Side-chain edits in a minibinder against a glutathione-dependent peroxiredoxin

The target was a glutathione-dependent peroxiredoxin from Alphaproteobacteria.

Target sequence: MTISVGETFPNVTVKTWDDAPVDLSVGDLIAGKTVVIFGVPGAFTPTCSMRHLPGFVDHYEAIRAKGVDIIAVHSVNDPYVLNTWNKDQGHEGIETLADWDATLAKALGVDADMSKTGLGTRAVRYAAIVRDGEVTYFETGGLEVSGAEAILEALDVD

Starting binder sequence: GPEEAEEVRELIRALRREYQARRRRQRDERLAQAGRLDAILRRAGASEGERERRLAELRAPFDEEDDALIEEFKGPIRALKRLLAEVQ

In silico complex, binder last:
């Protein structure tokens, strides 16, 4: 089942990029911090590249100004692909959560079979706000609820 | 104490969940409204320009409604967060 507001965000290990693929403890990433995480079906796919990632790039500073310590993008891609995508179309301050085996997606309940389009198991589109390990916002769906503007609105509420 | 703090946390969680549920219902209603209006206008033979104008009129109050929803939840959540700091 999809994770809910009030639940503890999963502490799993994903890959990220630091001059090479490296392990990243999601628990360490979120401990004592306010973190925004947005999930996409895949790097370089149309909506992700044309709207979702650019929205967070365009609003990066505004989100940070509302007290967000870390903005991270999550996908079921290997760290080479996700890092290259973020370097090409993203923002150097956005952390990459390369969930190559869908461990994080499954723990969140956002895994989906996208084999019809040749993607295999992927994460559905979502956005989350995590405050000191606790989920304070979690929505799956289009950019009206998962985009940077939806996150800015949610930060204003909370 | 710890029992009091947990009760306050659950109230905050409930308000967050309610805000998000109302935002989702609002989105769904807006999409349905726009879809119905566009279908009616297409059946009536309205030009693209007339459809755009009428949809813009439908959407005109949405920003103020969004702000009003934020303000409805913002105050109570902030008050509970202050209470939480006192009882922890």
């Amino acid at each position: 089942m999809t994770i809910s507001v009030g639940e503890t965000f999963p502490n799993v290990t994903v890959k990220t990029w630091d001059d090479a693929p490296v392990d990243l403890s999601v628990g360490d990433l979120i401990a004592g911090k306010t973190v925004v995480i947005f999930g996409v079906p895949g790097a370089f796919t149309p909506t992700c590249s044309m709207r979702h990632l650019p929205g967070f790039v365009d609003h990066y500073e505004a989100i940070r100004a509302k007290g967000v310590d870390i903005i991270a993008v999550h996908s079921v891609n290997d760290p080479y692909v996700l890092n290259t995508w973020n370097k090409d179309q993203g923002h150097e301050g956005i952390e990459t959560l390369a969930d190559w085996d869908a461990t994080l997606a499954k723990a969140l309940g956002v895994d989906a079979d996208m084999s019809k389009t040749g993607l295999g198991t992927r994460a559905v589109r979502y956005a989350a706000i995590v405050r000191d390990g606790e989920v304070t916002y979690f929505e799956t769906g289009g950019l009206e609820v998962s985009g940077a503007e939806a996150i800015l609105e949610a930060l204003d509420v909370d | 104490g710890p029992e009091e703090a947990e009760e306050v946390r659950e109230l905050i969680r409930a308000l967050r969940r309610e805000y998000q549920a109302r935002r989702r219902r609002q989105r769904d209603e807006r999409l349905a409204q726009a879809g119905r209006l566009d279908a009616i206008l297409r059946r009536a033979g309205a030009s693209e320009g007339e459809r755009e104008r009428r949809l813009a009129e439908l959407r005109a109050p949405f920003d103020e409604e969004d702000d009003a929803l934020i303000e409805e939840f913002k105050g109570p959540i902030r008050a509970l967060k202050r209470l939480l700091a006192e009882v922890q």

All structures and outcomes described here were computed, and none was confirmed by experiment.

The first variant carried p.Arg27Ile in helix 1 of the binder, where arginine lay against the target's Glu144 and formed a salt bridge with it. It was predicted to bind better and became the template, the best design so far and the basis for further edits. Ile27 still touched Glu144, while the binder's Arg24 gained a hydrogen bond to the backbone of target Thr140 and its Ile77 met target Asp158. These additions may have outweighed the lost charge pair.

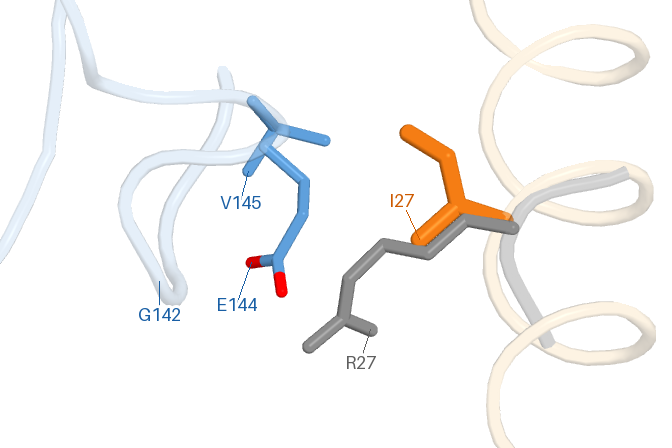
The p.Arg27Ile site, with the old side chain in gray, the new one in orange, and target Gly142, Glu144 and Val145 in blue. These views use one predicted model apiece and draw its polar contacts as dashes; some don't hold up in repeat predictions, and the text doesn't count them.

The edits p.Arg17Tyr and p.Gln20Arg were made together in helix 1. Arg17 had touched target Val5 and hydrogen-bonded to its backbone, while Gln20 had bonded to the backbone of target Thr136 and Phe138 and rested on Tyr137. The variant was predicted to bind far worse. It could not be placed reliably on the target. Losing an amide suited to pairing with strand backbone was a plausible cause, but neither edit was tested alone.

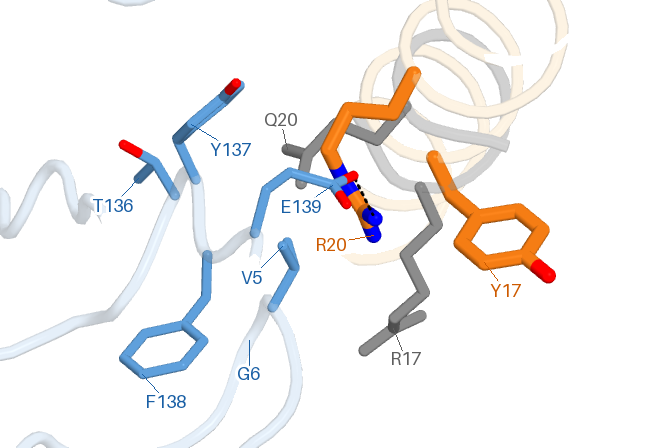
The edits p.Arg17Tyr and p.Gln20Arg beside target Val5, Thr136, Tyr137 and Phe138.

Further along helix 1, p.Arg23Asn and p.Arg24Leu replaced arginines that formed salt bridges with target Glu153 and Glu139, respectively. Arg24 also contacted target Thr140 and Val145. Predicted binding was far worse, and no dependable arrangement of the complex emerged. This acidic stretch of the target probably favored positive charge at one or both positions.

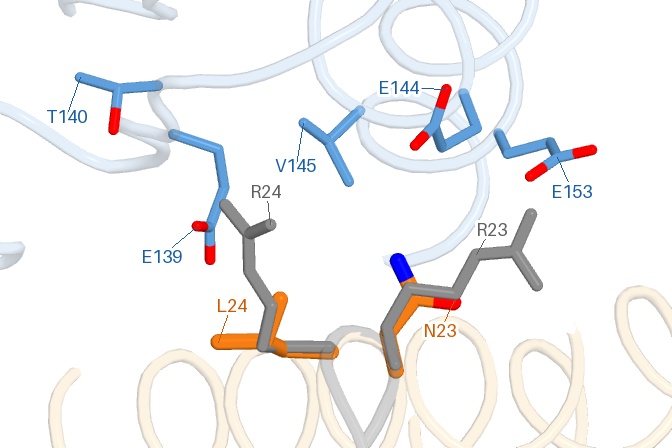
The edits p.Arg23Asn and p.Arg24Leu near target Glu139, Thr140, Val145 and Glu153.

With p.Arg17Ala, the side chain that reached the backbone of target Val5 was cut to a methyl group. This variant was predicted to bind far worse. Ala17 still touched Val5 but made no hydrogen bond, and contacts from binder Arg16 to Val5 and from binder Ile77 to target Asp158 disappeared. The loss of bulk may have unsettled the surrounding interface.

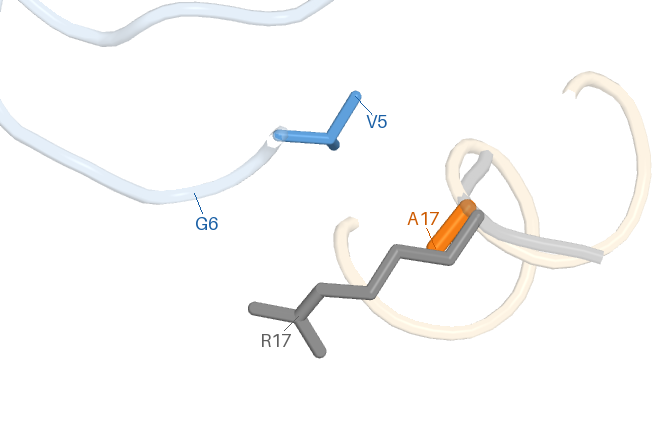
The p.Arg17Ala site with target Val5 and Gly6.

The neighboring edit p.Arg16Met removed an arginine that lay against target Val5, Thr136 and Asp158 and formed salt bridges with Glu134 and Asp158, close to the target's positive Arg131. The result was predicted to bind worse. Met16 kept only the Val5 contact, and binder Arg13 now touched that valine too. The salt bridges and wider packing were apparently worth more than any relief from repulsion by Arg131.

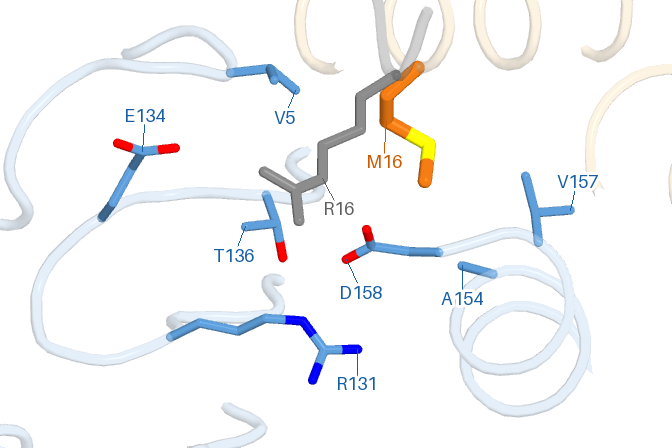
The p.Arg16Met site among target Val5, Arg131, Glu134, Thr136 and Asp158.

In p.Tyr19Trp, a helix 1 tyrosine that touched only target Val157 gave way to a larger aromatic residue. The variant was predicted to bind far better and became the template. Trp19 spread across target Tyr137, Glu153, Ala154 and Val157, and binder Arg23 gained contact with target Ala150. The broad indole ring probably covered nonpolar surface between the target's strand and helix that tyrosine had left exposed.

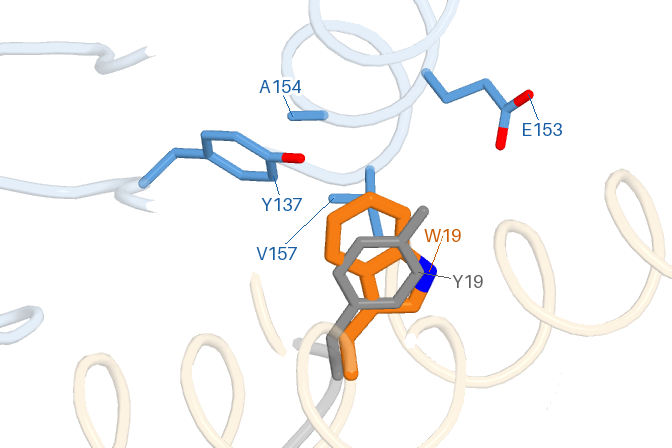
The p.Tyr19Trp site with target Tyr137, Glu153, Ala154 and Val157.

On this template, p.Arg16Ser put a short polar residue in place of the arginine paired with target Glu134 and Asp158. Binding was predicted to be far worse. Ser16 hydrogen-bonded to the backbone of target Thr136, but the arginine's salt bridges and packing were gone. Binder Gln20 also lost its bond to target Phe138, and binder Arg23 left target Ala150. The new hydrogen bond seemed a poor substitute for reach and charge.

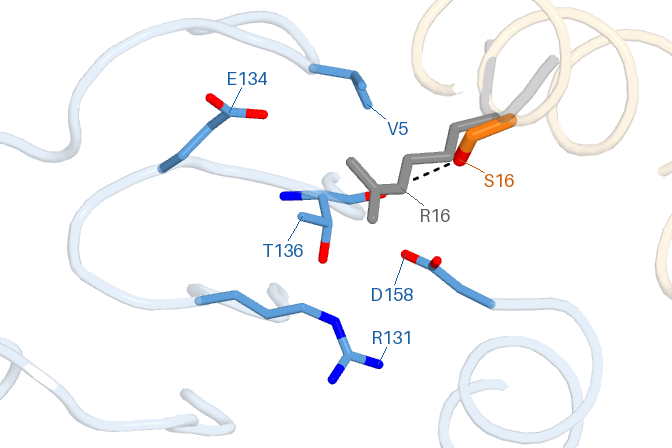
The p.Arg16Ser site near target Val5, Glu134, Thr136 and Asp158.

In helix 2, p.Ile70Lys changed a residue that rested on Glu153, Asp156 and Val157 of the target's helix. Predicted binding was about the same, so the template was kept. Lys70 touched Asp156 and Val157 and formed a salt bridge with the aspartate, and binder Lys74 settled against both. Binder Arg23, however, lost contact with target Ala150 and the backbone of Glu144, so gains and losses may have canceled.

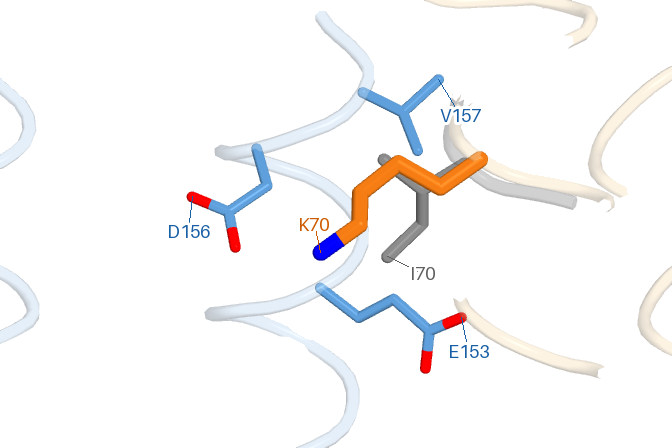
The p.Ile70Lys site facing target Glu153, Asp156 and Val157.

The edit p.Arg17Val placed a branched, nonpolar side chain where arginine had bonded to the backbone of target Val5. The variant was predicted to bind about as well as the template and was not carried forward. Val17 touched Val5 without the hydrogen bond, and binder Lys81 gained packing against target Asp158. The bond thus appeared dispensable here. Valine may have supplied bulk that alanine lacked, although alanine had been tested before Trp19 was present.

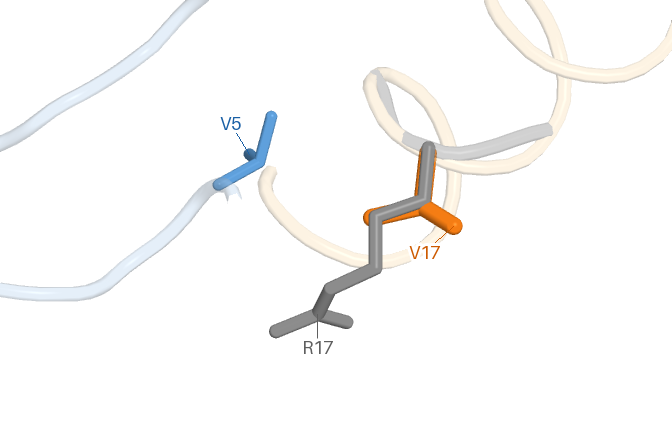
The p.Arg17Val site next to target Val5.

Another variant combined p.Arg16Glu, at the arginine paired with target Glu134 and Asp158, and p.Arg24Lys, at the one that engaged target Glu139 and the Thr140 backbone. It was predicted to bind far worse, and its position on the target was uncertain. Reversing the charge beside acidic residues was a likely cause, consistent with the other edits at position 16, though the lysine could have contributed.

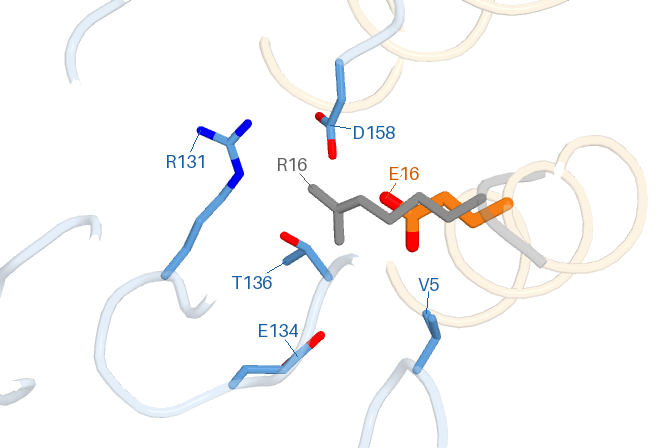
The p.Arg16Glu site, with the variant overlaid on the template's pose, near target Arg131, Glu134 and Asp158.

The edits p.Arg17Met and p.Arg23Lys came next. Arg17 had contacted target Val5, while Arg23 had paired with target Glu153, touched Ala150 and bonded to the Glu144 backbone. Predicted binding was essentially unchanged, and the template stayed. Met17 lay against Val5 without a hydrogen bond, Lys23 retained only the salt bridge, and binder Gln20 lost its bond to target Phe138. Sufficient bulk at position 17 and a positive charge at 23 seemed to be enough.

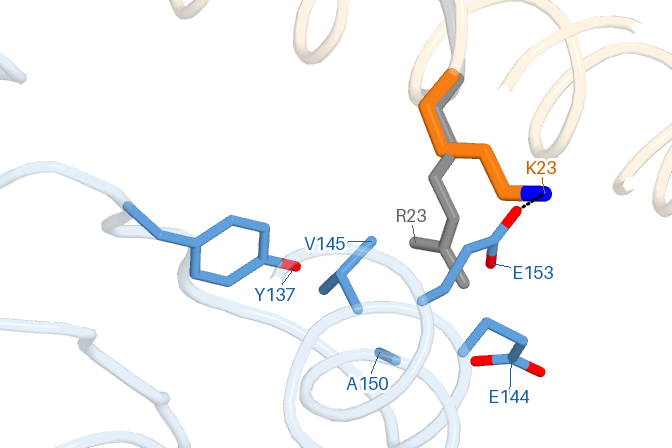
The p.Arg23Lys site with target Glu144, Ala150 and Glu153.

A small amide was introduced by p.Ile70Asn, where isoleucine met target Glu153, Asp156 and Val157. The variant was predicted to bind neither appreciably better nor worse and was set aside. Asn70 hydrogen-bonded to Glu153 and still touched Val157. Binder Lys74 paired with Asp156 and reached Val157, while binder Arg23 lost target Ala150. Position 70 appeared to tolerate polar residues, perhaps because Lys74 could compensate.

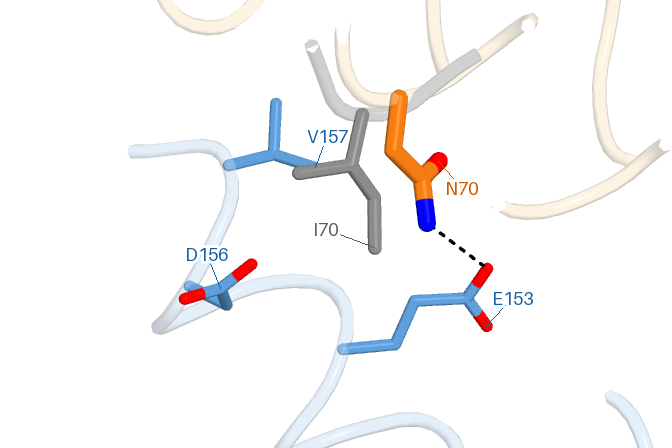
The p.Ile70Asn site beside target Glu153, Asp156 and Val157.

Both helices were edited with p.Gln20Tyr and p.Ile77Arg. Gln20 had bonded to the target's backbone at Thr136 and Phe138, and Ile77 had touched target Asp158. This combination was predicted to bind far worse and gave no trustworthy pose. As with arginine at position 20, a bulky replacement may have disrupted the backbone pairing, but the accompanying edit again prevented a firm assignment.

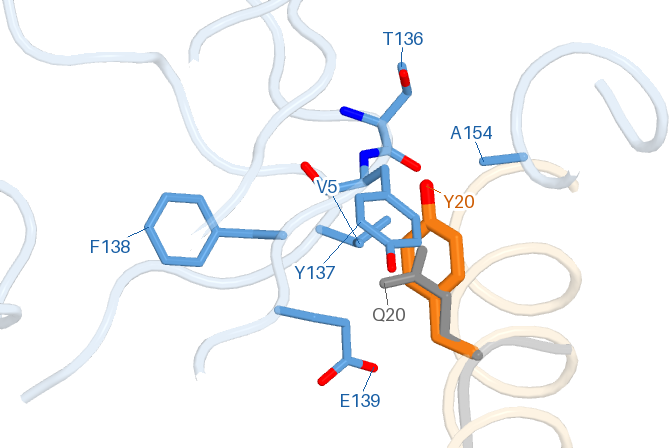
The p.Gln20Tyr site, with the variant overlaid on the template's pose, beside target Thr136, Tyr137 and Phe138.

The helix 2 edit p.Lys74Leu replaced a lysine that only grazed target Asp156 and Val157. The prediction was for far worse binding. Leu74 rested against Val157, and binder Arg23 lost its contact with target Ala150. These small changes did not explain so large an effect, although positive charge near the target's acidic C-terminal end may have mattered.

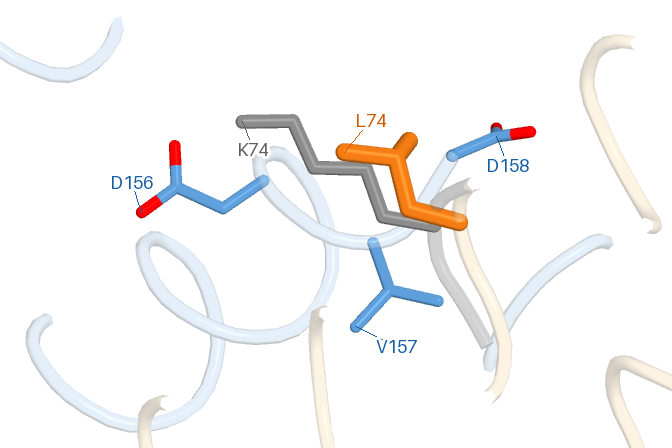
The p.Lys74Leu site with target Asp156, Val157 and Asp158.

The next variant joined p.Arg30Met in helix 1 with p.Asp66Lys in helix 2. Arg30 had made no consistent contact with the target, whereas Asp66 had sat near the like charge of target Glu153. The pair was predicted to bind better, and both edits entered the template. Lys66 lay against Glu153 without a salt bridge, and Met30 found no regular partner. Binder Leu31 gained contact with target Glu144, while binder Arg23 lost Glu144 and Ala150. Relief of charge repulsion was a plausible explanation, but neither edit was isolated.

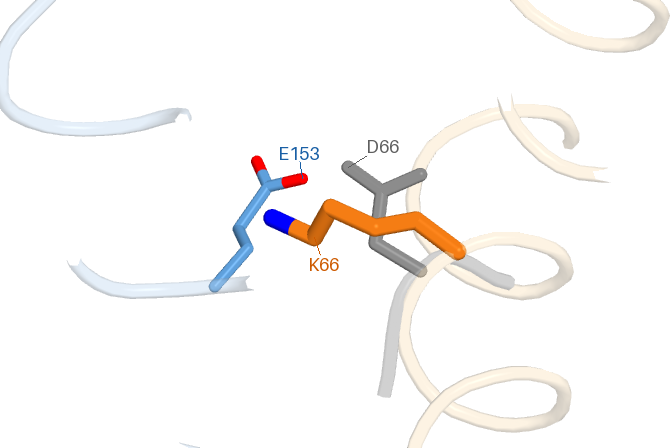
The p.Asp66Lys site opposite target Glu153.

With p.Lys81Arg, one basic residue replaced another in helix 2. Lys81 had formed a salt bridge with target Asp158 and bonded to its backbone, near target Arg131. Predicted binding stayed about level, and the edit was not retained. Arg81 reproduced the same interactions, which suggested that either long, positive side chain could serve.

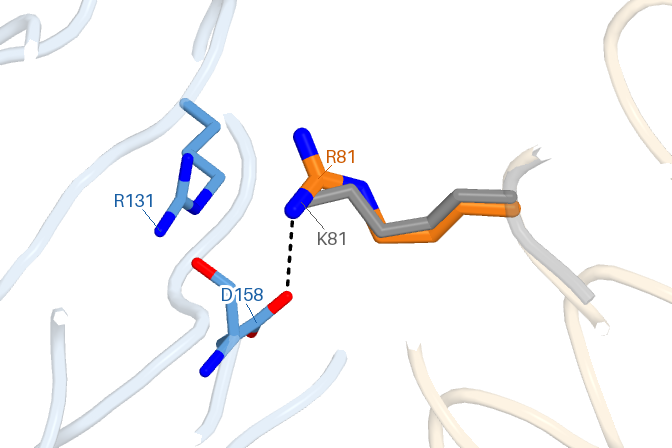
The p.Lys81Arg site with target Arg131 and Asp158.

In helix 1, p.Arg13His was combined with p.Ile27Phe. Arg13 had touched target Gly6 and formed a salt bridge with Glu134, and Ile27 had rested on target Glu144 and Val145. The variant was predicted to bind worse. His13 touched Gly6 and Glu134, with a hydrogen bond replacing the salt bridge, and Phe27 kept only Glu144. Binder Leu31 lost Glu144, although binder Lys66 paired with target Glu153. Weaker charge pairing, a poorer fit against the loop, or both could have been responsible.

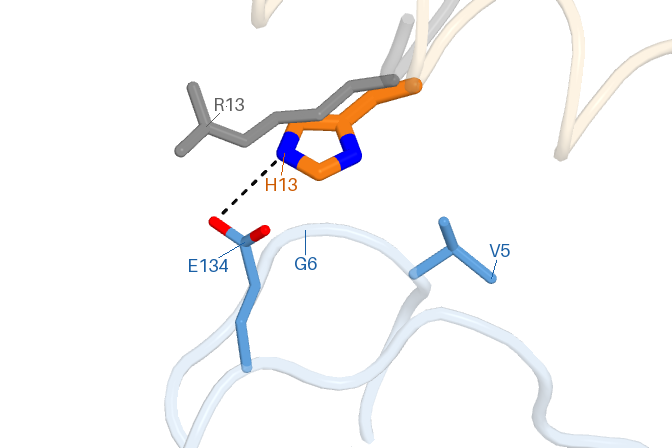
The p.Arg13His site near target Val5, Gly6 and Glu134.

The edits p.Arg17Met and p.Trp19Val changed the arginine at target Val5 and the tryptophan that covered target Tyr137, Ala154 and Val157. Together they were predicted to make binding worse. Met17 touched Val5 without a hydrogen bond, and Val19 reached only Val157. Elsewhere, binder Arg24 met target Val145 and binder Lys66 paired with target Glu153. Since Met17 had been tolerated in another combination, loss of the indole was the likelier cause.

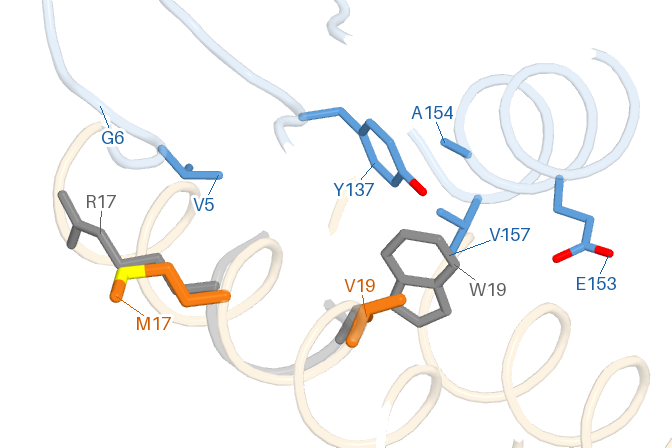
The edits p.Arg17Met and p.Trp19Val with target Val5, Tyr137, Ala154 and Val157.

The best design overall carried p.Tyr19Trp, p.Arg27Ile, p.Arg30Met and p.Asp66Lys. It was predicted to bind far better than the starting design, and its interface was modeled with confidence.

Final binder sequence: GPEEAEEVRELIRALRREWQARRRRQIDEMLAQAGRLDAILRRAGASEGERERRLAELRAPFDEEKDALIEEFKGPIRALKRLLAEVQ

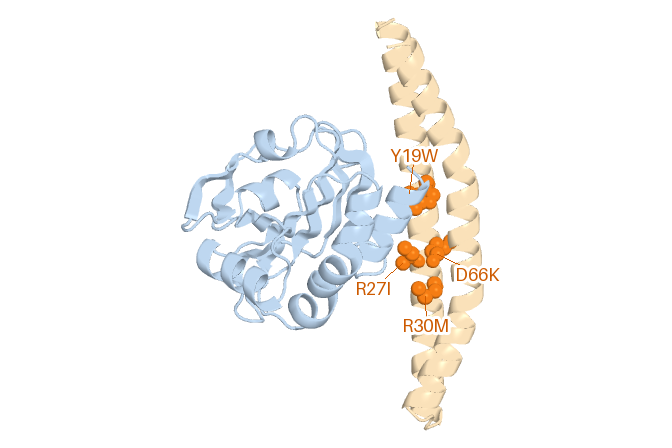
The whole final complex, with the target in pale blue, the binder in pale orange, and side chains that differ from the start as orange spheres.

Against this target, the predictions favored a binder that surrounded a large aromatic residue with positive side chains. In helix 1, tryptophan at position 19 covered target Tyr137, Ala154 and Val157, arginine at 16 reached the acidic patch around target Asp158, and isoleucine at 27 suited the target's Glu144 loop. Position 17 accepted arginine, valine or methionine against target Val5. Paired edits gave less direct support for glutamine at 20 along the target's strand, and for positive residues at 13, 23 and 24 facing target Glu134, Glu153 and Glu139, respectively.

In helix 2, the predictions favored lysine over leucine at 74, allowed lysine or arginine at 81, and tolerated isoleucine, lysine or asparagine at 70. Lysine at 66 was favored in company with methionine at 30. They argued against replacing Arg16, shrinking position 17 to alanine or making position 74 nonpolar. Less certainly, they also disfavored a small residue at 19, a bulky one at 20, and acidic side chains facing the target's own carboxylates.